Designing a minibinder against Immunity protein 50

The surface that this binder covers on Immunity protein 50, from Bacillales, consists of a strand, part of a helix and the loops around them. The binder is a 64-residue miniprotein that meets this surface mainly with its first helix and third strand. All structures and effects on binding described here are computed estimates, untested by experiment.

Target sequence: MFDPVTEYDFIIYSDDKTSIITITLEEYLHQRLPSLSCTIEVLDNKFKAWNINVWFALEELLSFISKLEKLEKTRQGNICLKAMTPEDFSITFENYNNKGDFAIHYSLTNNRKYFSEIKMSNTLTGGFKIDSEFLFKILSDFKHLASVAELEMNIDFTT

Starting binder sequence: VEIRLRFARDPDNGNRELLLVYIYYKNRKELRAMIRKEDEIIERLEEIFKDRDPIIFVIYRPAR

Predicted structure:
Amino acid sequence: MFDPVTEYDFIIYSDDKTSIITITLEEYLHQRLPSLSCTIEVLDNKFKAWNINVWFALEELLSFISKLEKLEKTRQGNICLKAMTPEDFSITFENYNNKGDFAIHYSLTNNRKYFSEIKMSNTLTGGFKIDSEFLFKILSDFKHLASVAELEMNIDFTT
Amino acid sequence: VEIRLRFARDPDNGNRELLLVYIYYKNRKELRAMIRKEDEIIERLEEIFKDRDPIIFVIYRPAR
Repeated sequence: MFDPVTEYDFIIYSDDKTSIITITLEEYLHQRLPSLSCTIEVLDNKFKAWNINVWFALEELLSFISKLEKLEKTRQGNICLKAMTPEDFSITFENYNNKGDFAIHYSLTNNRKYFSEIKMSNTLTGGFKIDSEFLFKILSDFKHLASVAELEMNIDFTT
Repeated sequence: VEIRLRFARDPDNGNRELLLVYIYYKNRKELRAMIRKEDEIIERLEEIFKDRDPIIFVIYRPAR
């Protein structure tokens, strides 16, 4: 039996395909502060981590997409997307040489509290090189994720 | 499109009653149509449940 892949699931691969970040859209909230809830999974070498209920403000996601579009064209710069609770997830795209090559850097933190007595957290931080030719696909995938808020409007301005 | 209603209580807000409206959409066209109707749906539910006055949240989920 096969689990279907939804149109909002996408994967970021390392250039050698040994590491992945998976982003799965779980919920969309349109009211007041439009936002998306995602599950984020990282498999990087021998480490695996995931967070559920990772919320992104739509406005921040759209700002990041605009910056990612510029980064894809100019091949220069450094941009970051953070969850509304930044420690839940952040990802940075970075040009690291004069040749237009890119890497990502990521961070995920899980927090646990035991009856206010102790606080325990686990953090995975890391990064990997990405194939710069895949920046266009990554941009397309983020645009597709944000399209949950897209409304089709027919506005007539003839008067 | 599939709609499910769930009542819950918010312990962080005076145990205020919440009405969660889960809307499961199959594609982008359905999602846009339901978002356009969101205000009407909320207004209708507010009228139906006016005696309880729940806080209404509409949550969209991809059908899987």

In the binder's third strand, Y60 pairs its backbone with that of target Y28 and rests against that residue. Binder I56 and V58 make backbone hydrogen bonds to target Q31, while I59 and R61 lie against target E27, R61 adding a salt bridge. From the binder's helix, L31 contacts target V148, I35 sits against target Y28, H30 and L151, and R28 and R32 make polar contacts with target H144 and E150, respectively. This is the first working design, and a variant replaces it only when predicted to bind better.

When R64K is introduced at the binder's last residue, the predicted complex is weaker. The arginine donates a hydrogen bond to the backbone of target L25, whereas the lysine variant cannot be placed reliably on the target. Both residues are positive, so arginine's longer reach or its forked set of donors may be what matters.

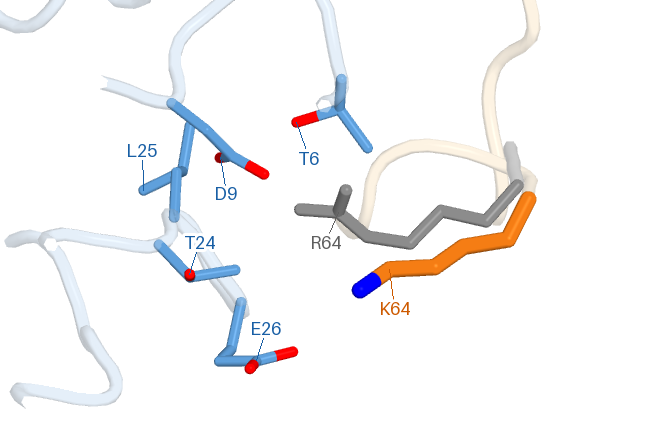
R64K near target T24, L25 and E26, with the old side chain gray, the new one orange and target residues blue. Here and below, any dashes link polar atoms that lie close in one sampled model; the description keeps to bonds found in a majority of the models.

Versus the working design, the I59N+R64H variant is predicted to be a far weaker binder. It puts a polar amide where isoleucine lies against target E27 and shortens the residue that reaches target L25. No dependable binding arrangement emerges, and either substitution could be responsible.

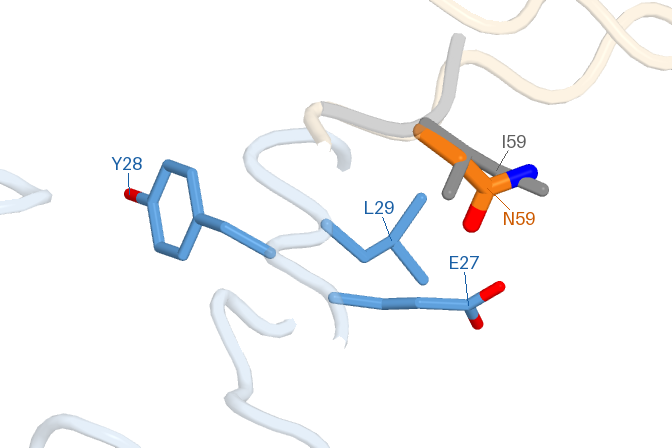
I59N near target E27, Y28 and L29, with the variant laid onto the earlier design's pose.

Given I35L in the binder's helix, the model expects improved binding. Leucine touches target Y28, H30 and L151, just as isoleucine does, and elsewhere binder R64 gains a salt bridge with target E26. Leucine branches farther from the backbone, which generally suits a helix and may fit this patch better. I35L enters the working design.

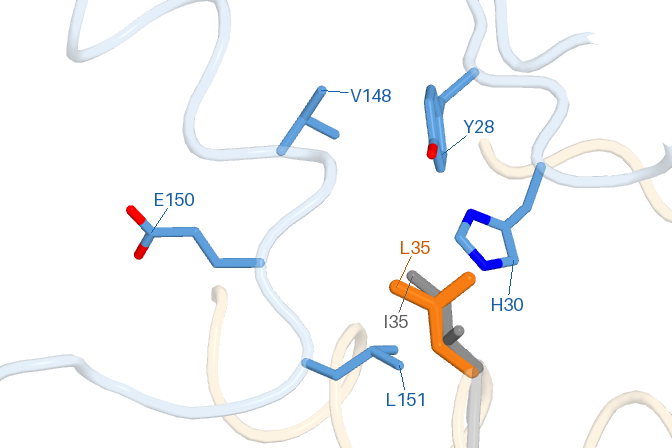
I35L among target Y28, H30, V148 and L151.

When L31I+R32Q is introduced into the same helix, the modeled complex is tighter. Beforehand, binder L31 rests on target V148, and binder R32 lies along target E150 through M153, with a salt bridge to E150 and a hydrogen bond to its backbone. Afterward, I31 only grazes target Y8, Y28 and V148, Q32 merely brushes the loop, and binder R28 loses a salt bridge with target E7. These thinner contacts do not explain the gain, and neither substitution can be credited alone. Both are carried forward.

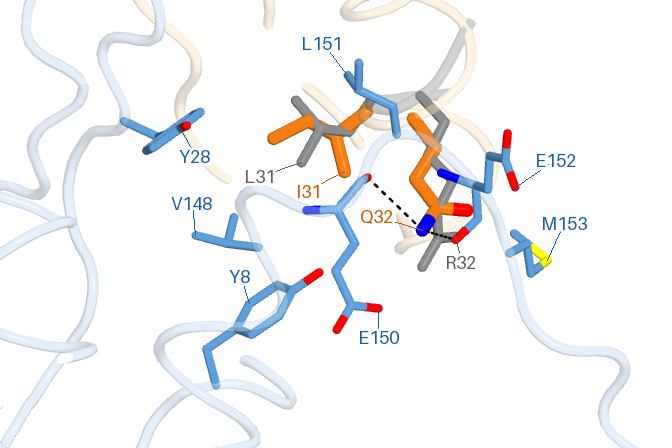
L31I+R32Q with target Y8, Y28, V148 and E150 through M153.

Against this new working design, K29E+A63E is expected to be the weaker binder. Helix position 29 has no lasting target contact before or after, and loop position 63 gains only a glancing one with target V5. Binder R28 adds a hydrogen bond to the backbone of target S147. The contacts offer little explanation, though extra negative charge may be unwelcome near a surface rich in glutamates.

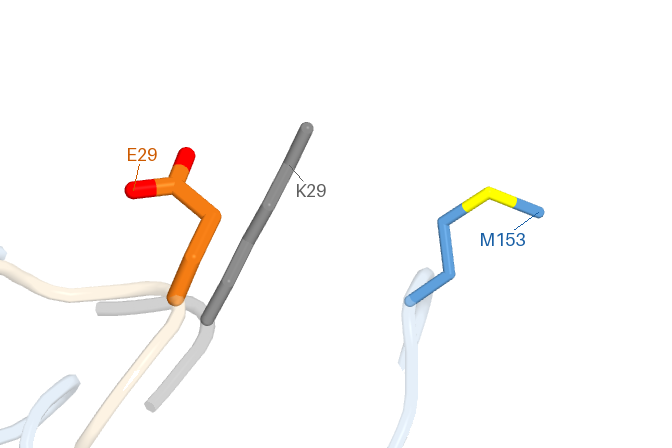
K29E and target M153.

Given I55E+V58I in the third strand, predicted binding is essentially unaltered. Position 55, previously without a stable contact, forms a salt bridge with the target's R32, and binder L35 now also touches target A149. Position 58 keeps its backbone hydrogen bond to target Q31. The new ion pair may only repay the cost of displacing water, and the working design stays as it is.

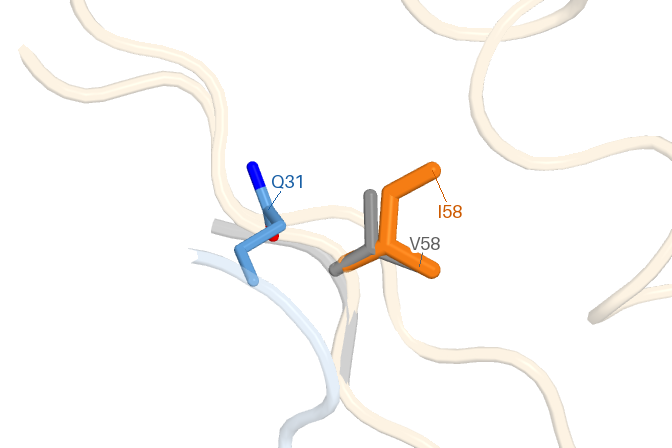
V58I beside target Q31.

When R28Y+R36Y is introduced into the helix, the computed complex is far weaker. In the working design, binder R28 hydrogen bonds to target S147 and forms a salt bridge with target E150, while R36 donates a hydrogen bond to the backbone of target L151. With both tyrosines, the binder's placement becomes uncertain. Rigid, neutral rings probably stand in poorly for flexible, positive side chains beside this acidic loop.

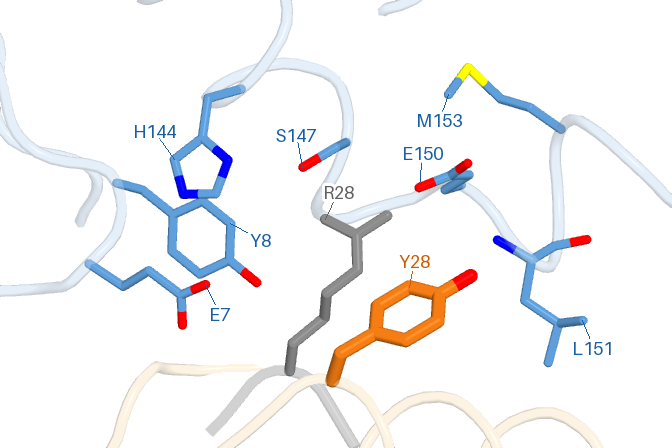
R28Y near target E7, Y8, H144, S147 and E150.

Versus the working design, Y25W in the second strand is predicted to be the weaker binder. Either ring lies against target Y8, and binder R28 even gains hydrogen bonds to target Y8 and the S147 backbone. The larger ring may fit less comfortably, but the contacts do not show why.

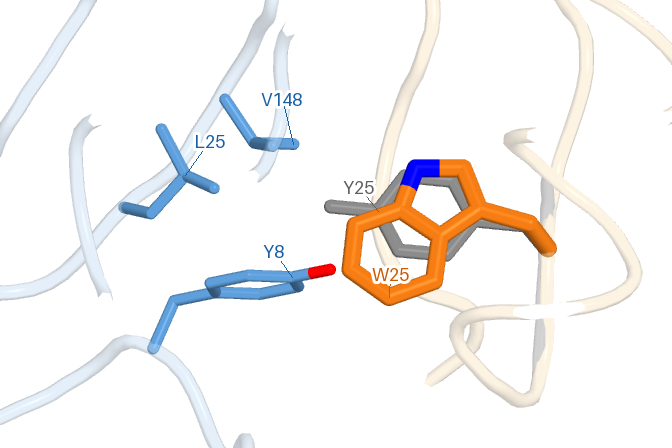
Y25W with target Y8, L25 and V148.

Given E2R in the first strand, the model expects diminished binding. Neither glutamate nor arginine makes a persistent contact with the target here, so the interface does not account for the cost of this charge reversal.

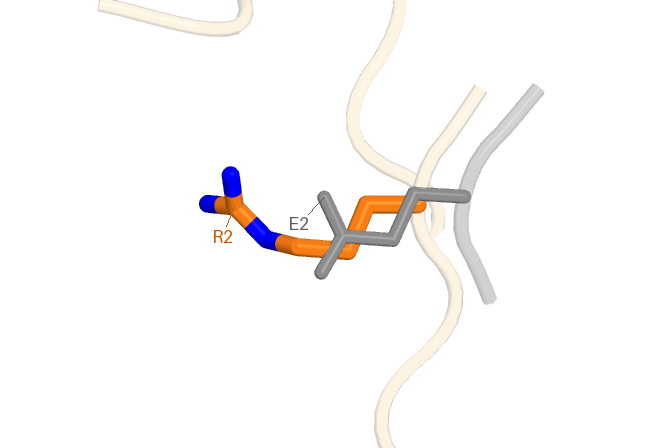
E2R, with no target residue close enough to draw.

When R36Y+I56T is introduced, the predicted complex is much weaker. The hydrogen bond from binder R36 to the backbone of target L151 gives way to a faint touch by tyrosine, while T56 preserves the backbone bond to target Q31. Both variants containing R36Y fare badly, which casts suspicion on it, although neither tests it alone.

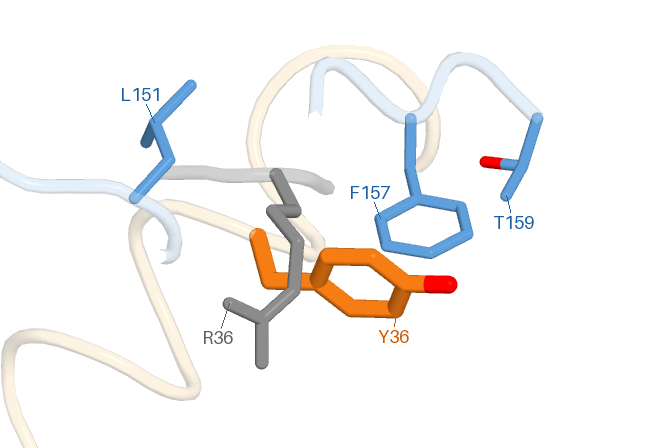
R36Y near target L151, F157 and T159.

Compared with the working design, the reversion L35I is modeled as a far weaker binder. Isoleucine still meets target Y28, H30 and L151. Leucine is thus preferred both with and without L31I+R32Q, suggesting that side-chain shape matters even when the contact partners are identical.

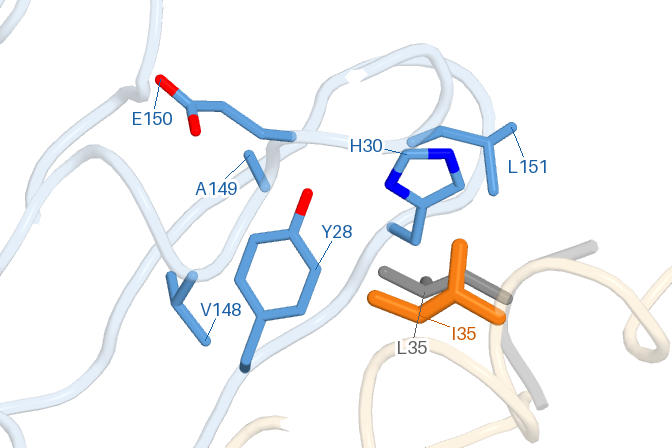
L35I among target Y28, H30 and V148 through L151.

Given R28Q+Y60M, expected binding is greatly diminished. Glutamine removes the charge that pairs with target E150, and methionine removes the ring that rests on target Y28. The variant has no trustworthy docked structure, so its new contacts are unknown, and the loss could stem from the helix, the strand or both.

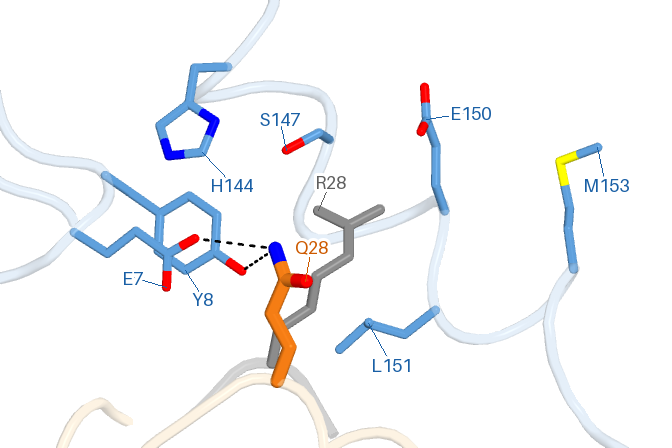
R28Q near target E7, Y8, S147 and E150.

When Y25W+K29S is introduced, the modeled complex is far weaker. W25 keeps the contact with target Y8, binder R28 gains the same hydrogen bonds as with Y25W alone, and position 29 still has no regular partner. However, binder I56 and V58 lose their backbone bonds to target Q31. Since Y25W alone spares those bonds, adding K29S may shift the binder enough to loosen its strand.

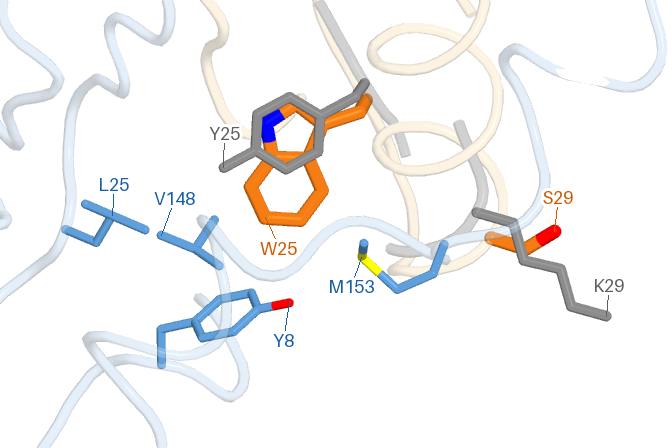
Y25W+K29S with target Y8, L25, V148 and M153.

Versus the working design, the L35M variant is predicted to bind more weakly. Methionine reaches target Y28, H30 and L151, as leucine does. Its unbranched, flexible chain may fill the space less snugly or cost more to immobilize, so being hydrophobic seems insufficient here.

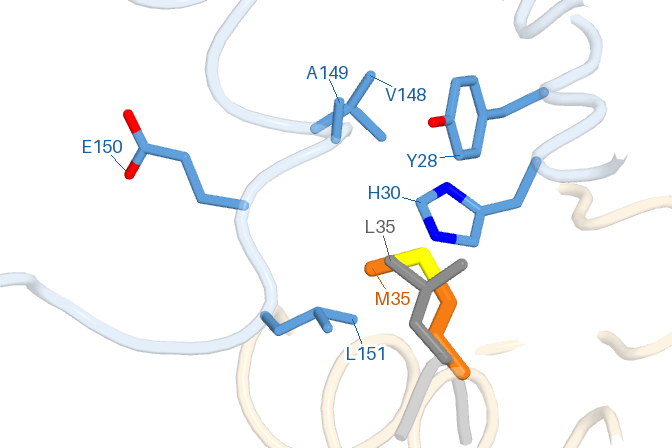
L35M among target Y28, H30, V148 and L151.

Given L35I+F57Y, the model expects reduced binding. Position 35 keeps its partners, and strand position 57 only skims target L29, Q31 and R32 with either ring. L35I is the likelier cause, since it is unfavorable by itself. The loss is smaller here, for reasons the contacts do not reveal.

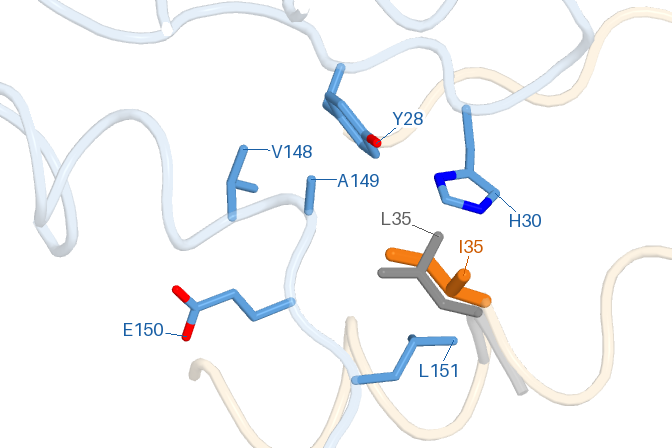
L35I beside target Y28, H30, A149 and L151.

When I56D+R61H is introduced into the third strand, the computed complex is far weaker. Binder I56 normally bonds through its backbone to target Q31, and R61 pairs with target E27, but this variant cannot be positioned with confidence. Aspartate is a poor strand former, and histidine is shorter than arginine and mostly neutral, so either could undermine this side of the interface.

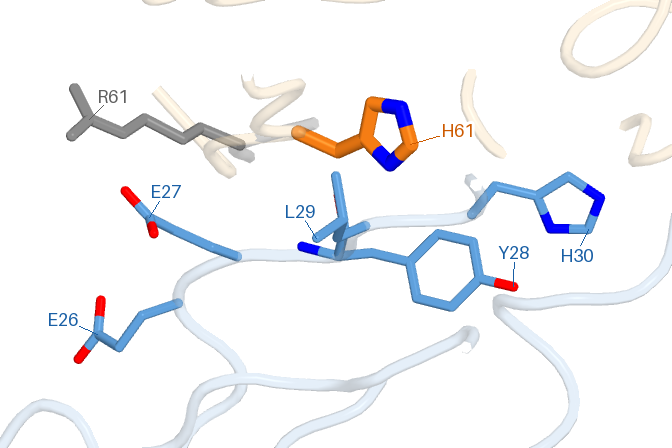
R61H near target E26 through H30, with the variant laid onto the earlier design's pose.

Versus the working design, P54L is predicted to be about an equally good binder. Neither residue at this loop position holds a contact with the target, which fits the indifference. Proline is retained.

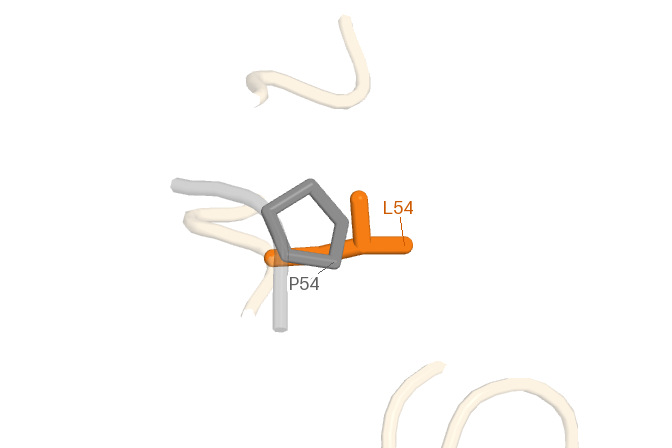
P54L, with no target residue near enough to show.

The best design overall carries L31I+R32Q+I35L. It is predicted to bind far better than the starting design, with moderate confidence in the modeled interface.

Final binder sequence: VEIRLRFARDPDNGNRELLLVYIYYKNRKEIQAMLRKEDEIIERLEEIFKDRDPIIFVIYRPAR

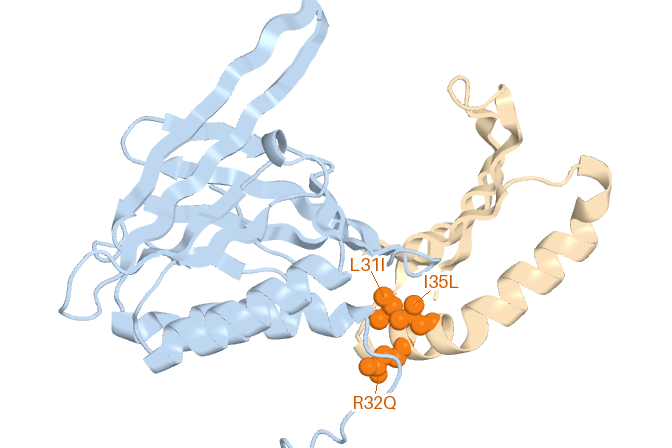
The final complex, with the target pale blue, the binder pale orange and side chains that differ from the start as orange spheres.

For this target, the predictions favor a binder strand held by backbone hydrogen bonds, from position 60 to target Y28 and from positions 56 and 58 to target Q31. The preferred design keeps hydrophobic I59 and aromatic Y60 along that strand, with R61 and R64 facing target E27 and E26. In the helix, the clearest preference is for leucine at 35, against target Y28, H30 and L151. Binder I31 and Q32 are favored as a pair, and R28 and R36 supply long, positive side chains that reach target S147, E150 and the L151 backbone. At binder position 25, tyrosine suits target Y8.

Single substitutions argue against isoleucine or methionine at binder position 35, tryptophan at 25, lysine at 64 and arginine at 2. Paired substitutions, which are less conclusive, warn against replacing the arginines at 28, 36 and 61, putting small polar residues at 56 or 59, removing the ring at 60, or giving up the lysine at 29.